Reading a minibinder's interface with a DUF177 protein

A leucine on one of the target's helices sits at the heart of this site, where two helices of the starting binder converge. The target is a DUF177 domain-containing protein from a Chlamydiia bacterium, and the binder is a helical miniprotein of 69 residues. Every structure and outcome here is a computer's prediction, and none is a laboratory measurement.

Target sequence: MLDIIYTDRLKSGKTQEIDQELPPSFMEVEEAELKFESPIAVKGRAYLSGDHLVVDLEVHTKVKIPCAICNKMTAVPISSGKTTYTVPPEEIKSAAYKPDSLVREALLLEVPMLAECQGKCPEREILKPLLEKEEHDTCFPFSELKLEEES

Starting binder: SYEEEVERRVEEYLKEYGLKNADEVMRNLDDFARDVAKDLGFSPEIASNLSPRQKRAIMQPALRILRSQ

Backbone model:
């Protein structure tokens, strides 16, 4: 759980620094082919701009997803980059704001669609003839809709 | 493009479900993604059994739309 941001403490032009390490269970993801097993590093700060809360965040972790080639679970480092969130006053109750959903959003957006173990799976060359005709279409998981009978 | 079509359907269902943040999207993802997939042309059987990657392809546009608000 991230520290609560108390907006009444920010009124004098003060900032609240965010520098926390969270357990991977913070993500609350229960999927077999999407796993968080590494600590989550959260850095940033919170301040007021007018009556809006501004939260600057940068978030880093590793996610595990199957290799696109051999299906072995593969750890991939992910990073949100520096991202600014603006929170309107109606979302702040009792001068307190929980930024947890912002961190989950930032990380979930960075989960890659495809990954390969070791950067390039050694089994790719063995499977190449089976992969080559579908390689463009497998990057977009719904491309099969175009294959049937339509225009 | 398919990406544009996915984004339009996702935006429609975000409003229909009243989803406002990532936590709400994730709690409703199975139902939300099924509805989007049906509108994209998947059969009801396929739409109810989407792979994790297919769900991410619906979830991520939803989160991008929410962030841009």
């Amino acid at each position: 759980m991230l520290d609560i941001i108390y907006t009444d403490r920010l009124k004098s032009g003060k900032t609240q620094e965010i520098d926390q390490e969270l357990p991977p269970s913070f993500m609350e993801v229960e999927e077999a082919e999407l796993k968080f097993e590494s600590p989550i590093a959260v850095k940033g700060r919170a301040y007021l701009s007018g009556d809006h809360l501004v939260v600057d965040l940068e978030v880093h972790t590793k996610v595990k997803i199957p290799c696109a080639i051999c299906n072995k679970m593969t750890a991939v480092p992910i990073s949100s980059g520096k991202t600014t969130y603006t929170v309107p006053p109606e979302e702040i109750k009792s001068a307190a704001y929980k930024p947890d959903s912002l961190v989950r959003e930032a990380l979930l957006l960075e989960v890659p669609m495809l990954a390969e173990c070791q950067g390039k799976c050694p089994e790719r060359e063995i499977l190449k003839p089976l992969l080559e005709k579908e390689e463009h279409d497998t990057c977009f998981p719904f491309s099969e809709l175009k294959l049937e009978e339509e225009s | 493009s398919y990406e544009e079509e996915v984004e339009r359907r996702v935006e429609e269902y975000l409003k229909e479900y009243g989803l406002k943040n990532a936590d709400e999207v994730m709690r409703n993802l199975d139902d939300f993604a099924r509805d989007v997939a049906k509108d994209l042309g998947f059969s009801p059987e396929i739409a109810s059994n989407l792979s994790p990657r297919q769900k991410r392809a619906i979830m991520q546009p939803a989160l991008r739309i929410l962030r841009s608000q």

That leucine is the target's Leu108, and the binder meets it with Met26, Met59, Gln60 and Leu63. Each mutant changes one binder residue and is compared with the baseline, the best design so far.

1. We begin with tyrosine in place of Arg67, which lies near the end of the binder's fourth helix and rests against the target's Tyr85. The predicted effect is strongly negative. The model can no longer place the binder with confidence, so there are no new contacts to read. A rigid ring may fit poorly where a flexible, charged chain lay.

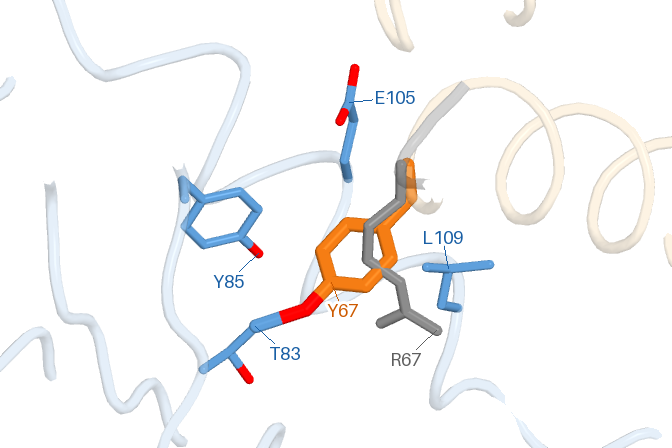
Tyrosine in place of Arg67 near the target's Tyr85, Glu105 and Leu109, with the old side chain gray, the new one orange and target residues blue. Here and below, any dashes link polar atoms that lie close in one sampled model; only those that persist from model to model count as bonds in the text.

2. This mutant has histidine in place of Ile58, a fourth-helix residue with no lasting hold on the target. It comes out far behind in the prediction, and its binding position is uncertain. Perhaps isoleucine supports the binder's own fold in a way a polar ring cannot.

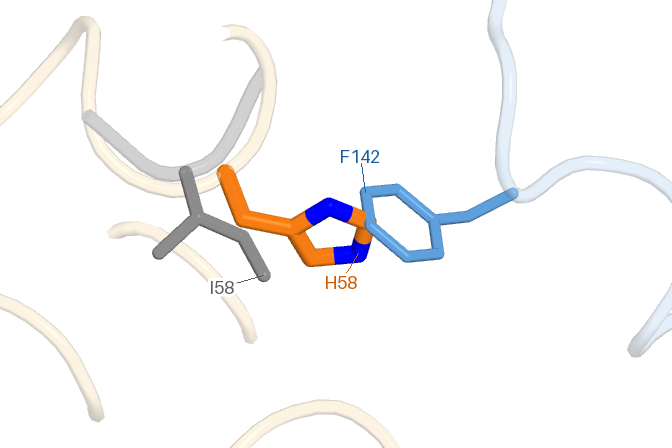
Histidine in place of Ile58, overlaid on the earlier design's pose, near the target's Phe142.

3. Next comes arginine in place of Tyr13, in the first helix and without regular target contact. The modelled interaction gets stronger, and this mutant becomes the baseline. Arginine also stays clear of the target, but the binder settles differently. The benefit is presumably indirect, since no contact at this position explains it.

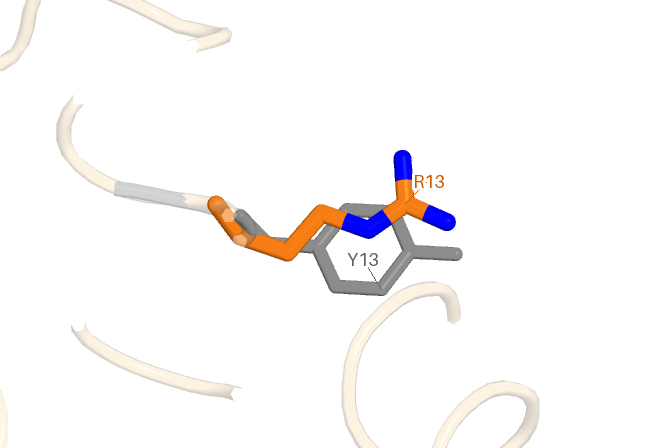
Arginine in place of Tyr13, with no target residue near enough to show.

4. Here we have valine in place of Asn21, a loop residue that leans on the target's Ser101. The change is predicted to be very damaging. Valine only grazes Ser101, and the binder moves toward the target's Pro141 and Phe142, while its Arg53 and Arg56 lose contacts with the target's Met113, Leu114 and Val111. A small polar side chain can cap the start of the following helix, which valine cannot do, and that may be the problem.

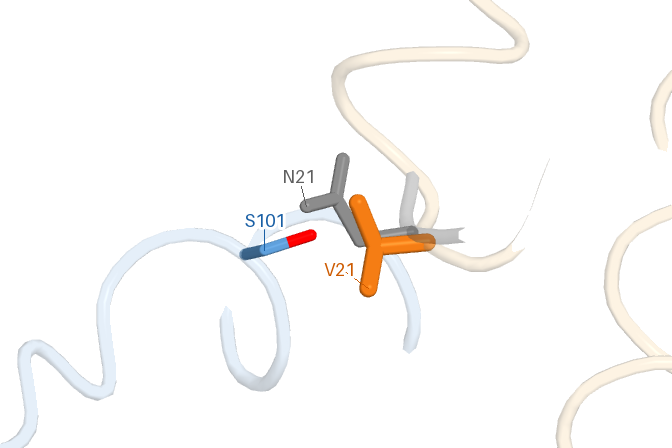
Valine in place of Asn21 beside the target's Ser101.

5. The change is tyrosine in place of Glu3, early in the first helix, where it has no consistent partner on the target. This mutant is expected to be a weaker binder. Tyrosine finds no partner either, although the binder's Ile58 now touches the target's Phe142. The contacts leave the decline unexplained.

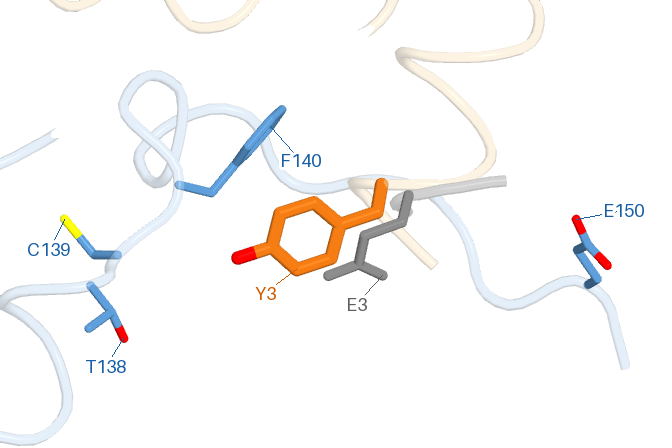
Tyrosine in place of Glu3 near the target's Thr138, Cys139, Phe140 and Glu150.

6. At the same position, we put glutamine in place of Glu3, which makes no firm target contact. The prediction is about level, so the baseline stays. Glutamine brushes the target's Phe140, and the binder shifts, gaining contacts with Phe140 and Phe142 but losing Arg53's hydrogen bond to the target's Met113. The negative charge looks dispensable, with a flexible polar chain suiting this spot better than a ring.

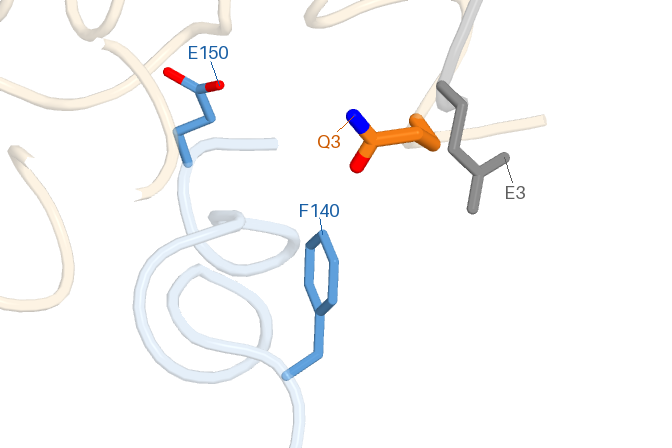
Glutamine in place of Glu3 near the target's Phe140 and Glu150.

7. Now take lysine in place of Gln54, a fourth-helix residue that touches the target's Leu145 in the baseline. The change is predicted to be tolerated, with no gain to carry forward. Lysine keeps no regular target contact, and the binder's Phe42 also lets go of Leu145. These contacts seem to contribute little.

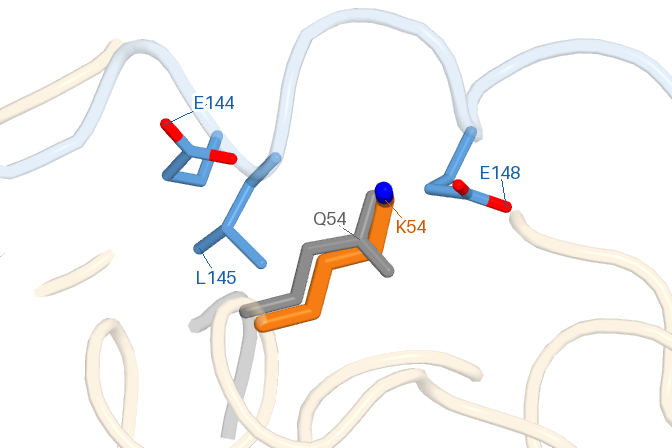
Lysine in place of Gln54 near the target's Glu144, Leu145 and Glu148.

8. We return to the loop with serine in place of Asn21, the neighbor of the target's Ser101. The modelled interaction is essentially unchanged, and the baseline keeps asparagine. Serine makes only glancing contact with Ser101, while the binder's Arg67 reaches the target's Leu109. Valine's contact is just as faint, so the difference probably lies in the loop itself, where serine and asparagine can both cap a helix.

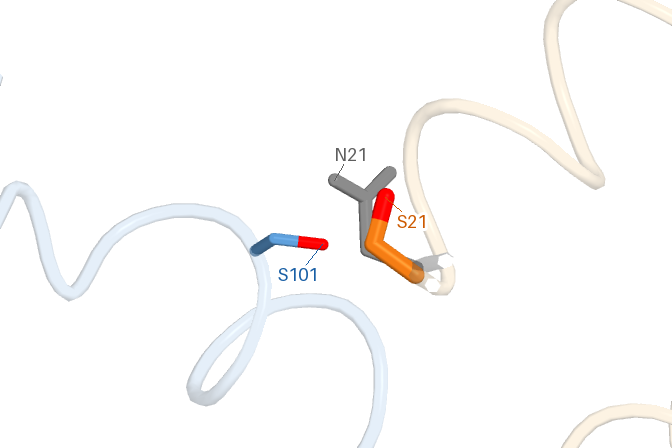
Serine in place of Asn21 beside the target's Ser101.

9. One residue along is serine in place of Ala22, which opens the second helix, hydrogen bonds through its backbone to the target's Ser101 and sits against Glu105. The mutant falls far behind in the prediction. Serine still touches Glu105 and has a hydrogen bond to the backbone of Ser101, so the contacts say little about why. The added hydroxyl may be costly to bury in a snug space.

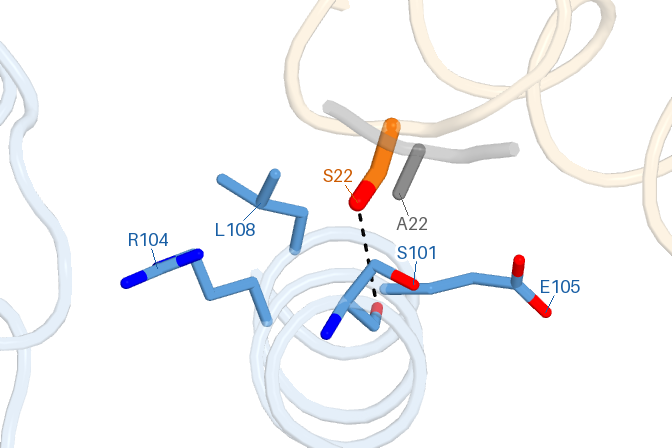
Serine in place of Ala22 among the target's Ser101, Arg104, Glu105 and Leu108.

10. Consider asparagine in place of Arg53, a fourth-helix residue that lies across the target's Met113 and Leu114 and hydrogen bonds to the Met113 backbone. The predicted effect is negative. Asparagine still touches Met113 but loses both the bond and Leu114, probably for lack of reach. Gains elsewhere, including a salt bridge from the binder's Lys55 to the target's Glu31, do not compensate.

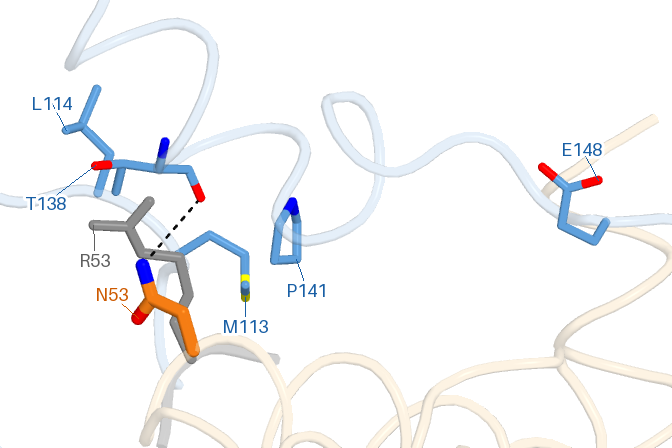
Asparagine in place of Arg53 near the target's Met113, Leu114 and Pro141.

11. This mutant carries tyrosine in place of Arg56, which extends from the fourth helix onto the target's Val111 and Met113. It is expected to be a much weaker binder. Tyrosine keeps both partners, adds the target's Leu34 and hydrogen bonds to the backbone of its Glu33. However, the binder is displaced, suggesting that the stiff ring fits only by disturbing the wider interface.

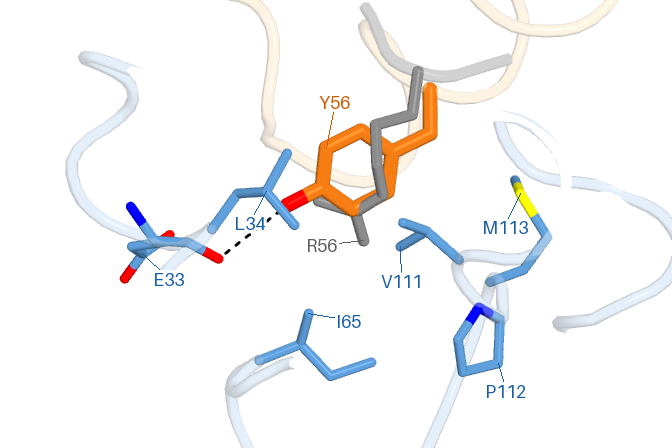
Tyrosine in place of Arg56 among the target's Glu33, Leu34, Val111 and Met113.

12. We revisit tyrosine in place of Arg67, still a neighbor of the target's Tyr85, now in the baseline containing Arg13. The modelled interaction gets much weaker. Once again no reliable binding arrangement emerges, suggesting that the trouble with this ring is independent of position 13.

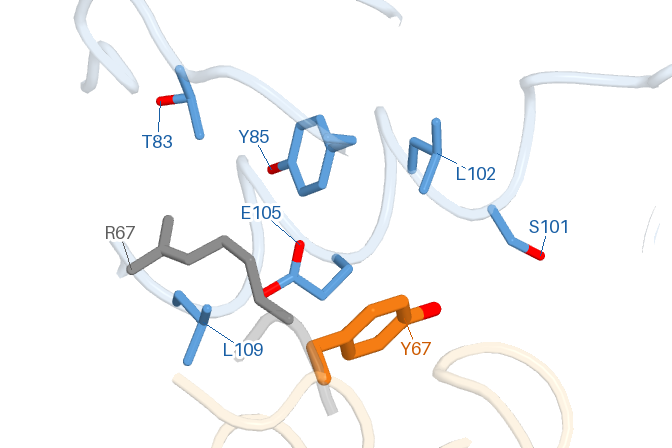
Tyrosine in place of Arg67 near the target's Tyr85, Ser101, Glu105 and Leu109.

13. Next is methionine in place of Arg56, the residue lying on the target's Val111 and Met113. The predicted effect is neutral, and arginine stays. Methionine preserves both contacts, while the binder's Lys55 pairs with the target's Glu31 and Arg67 meets the target's Leu109. Taken with the tyrosine mutant, this suggests that a long, flexible chain matters more here than charge.

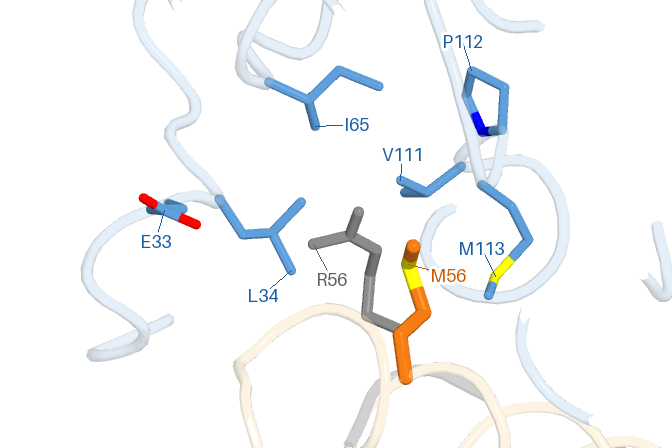
Methionine in place of Arg56 among the target's Leu34, Val111, Pro112 and Met113.

14. Here the change is isoleucine in place of Leu63, which nestles against Glu105, Leu108 and Leu109 on the target's helix. It is predicted to be severely damaging. Isoleucine touches the same residues, but the binder's Ala22 and Asp23 lose contacts with the target's Ser101, and Arg53 loses its hydrogen bond to the target's Met113. Branching closer to the backbone may keep the helices from seating properly.

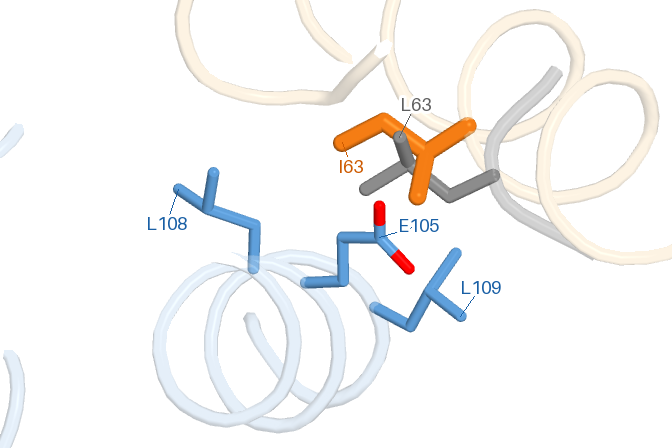
Isoleucine in place of Leu63 against the target's Glu105, Leu108 and Leu109.

15. We try methionine in place of Phe42, a loop residue resting on the target's Glu144 and Leu145. The mutant comes out a long way behind in the prediction. Methionine touches the target's Pro141 instead, the binder repositions, and Arg53's hydrogen bond to the target's Met113 disappears. Losing Leu145 is tolerated in the Lys54 mutant, so the ring may matter more for bracing the binder itself.

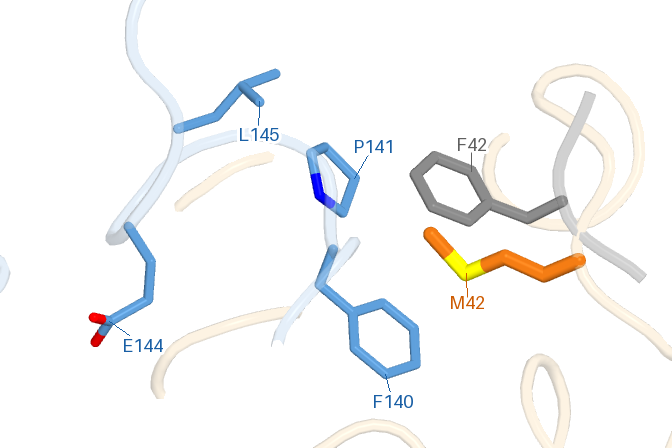
Methionine in place of Phe42 near the target's Pro141, Glu144 and Leu145.

16. This mutant has glutamate in place of Pro61, in the middle of the fourth helix and without stable target contact. The change is predicted to be advantageous and joins Arg13 in the baseline. Glutamate has no firm partner either, but the binder's Lys55 and Arg67 engage the target's Glu31 and Leu109, while Arg56 loses a contact with the target's Met113. Proline interrupts a helix's backbone hydrogen bonding, so removing it plausibly steadies this binding helix.

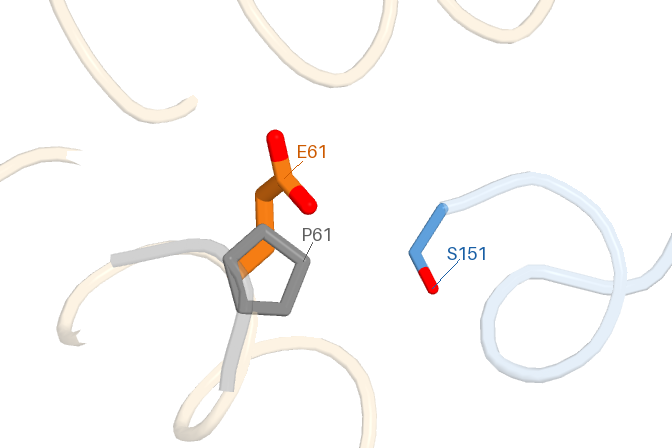
Glutamate in place of Pro61 near the target's Ser151.

17. Now we put glutamine in place of Glu61, which holds no target residue consistently. The two designs come out about even in the prediction, and glutamate remains. Glutamine touches the target's Phe142, and the binder's Glu3 meets the target's Phe140. This supports the idea that the earlier gain comes from removing proline rather than adding charge.

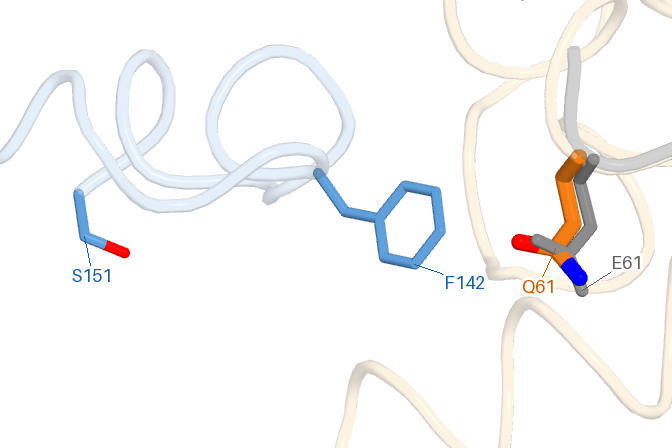
Glutamine in place of Glu61 near the target's Phe142 and Ser151.

18. The change here is isoleucine in place of Tyr2, a first-helix residue that skims the target's Leu145, Lys146 and Leu147. The modelled interaction holds about steady, leaving the baseline as it is. Isoleucine settles on the target's Phe140 and Leu145, and the binder shifts toward Phe142 and away from Leu147. This end of the target seems to accept several comparable arrangements.

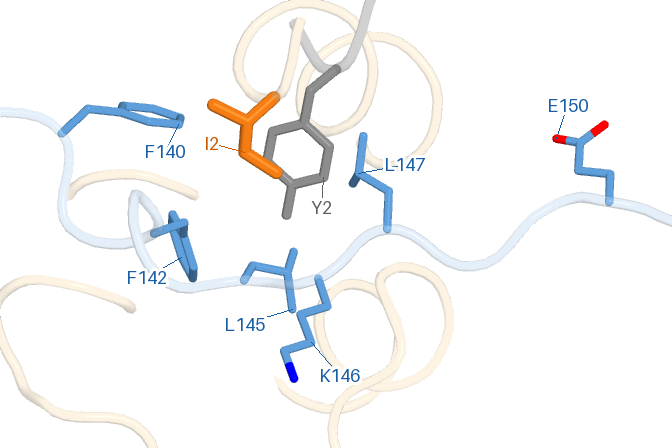
Isoleucine in place of Tyr2 near the target's Phe140, Phe142, Leu145 and Leu147.

The best design keeps arginine in place of Tyr13 and glutamate in place of Pro61. It comes out far ahead of the start in the prediction, with a confidently modelled interface, although neither new side chain has a regular target contact.

Final binder: SYEEEVERRVEERLKEYGLKNADEVMRNLDDFARDVAKDLGFSPEIASNLSPRQKRAIMQEALRILRSQ

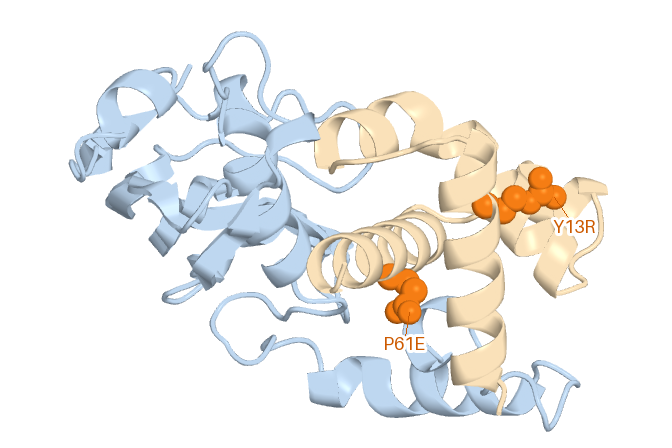
The final complex, with the target pale blue, the binder pale orange and the side chains that differ from the start as orange spheres.

The predictions favor a close fit along the target's helix from Ser101 to Leu109. On the binder, that means a small polar residue at 21, alanine at 22, leucine at 63 and arginine rather than tyrosine at 67. Several untested binder residues complete this core: Asp23 forms a salt bridge with the target's Arg104, Met26 and Met59 cover its Leu108, and Gln60 hydrogen bonds to the backbone of its Leu108 and Val111.

Against the target's loop from Val111 to Leu114, the models prefer long, flexible side chains: arginine at binder position 53, and arginine or methionine at 56. They also favor keeping Phe42 and Ile58, with arginine at 13 and glutamate or glutamine at 61, probably to support the binder's shape.

The predictions argue against tyrosine at 3, 56 or 67, early branching at 21 or 63, a hydroxyl at 22 and proline at 61. Extra contacts around the target's Phe140 and Phe142 are no sign of progress on their own, and neither is the salt bridge to its Glu31, which also appears in mutants that fall behind.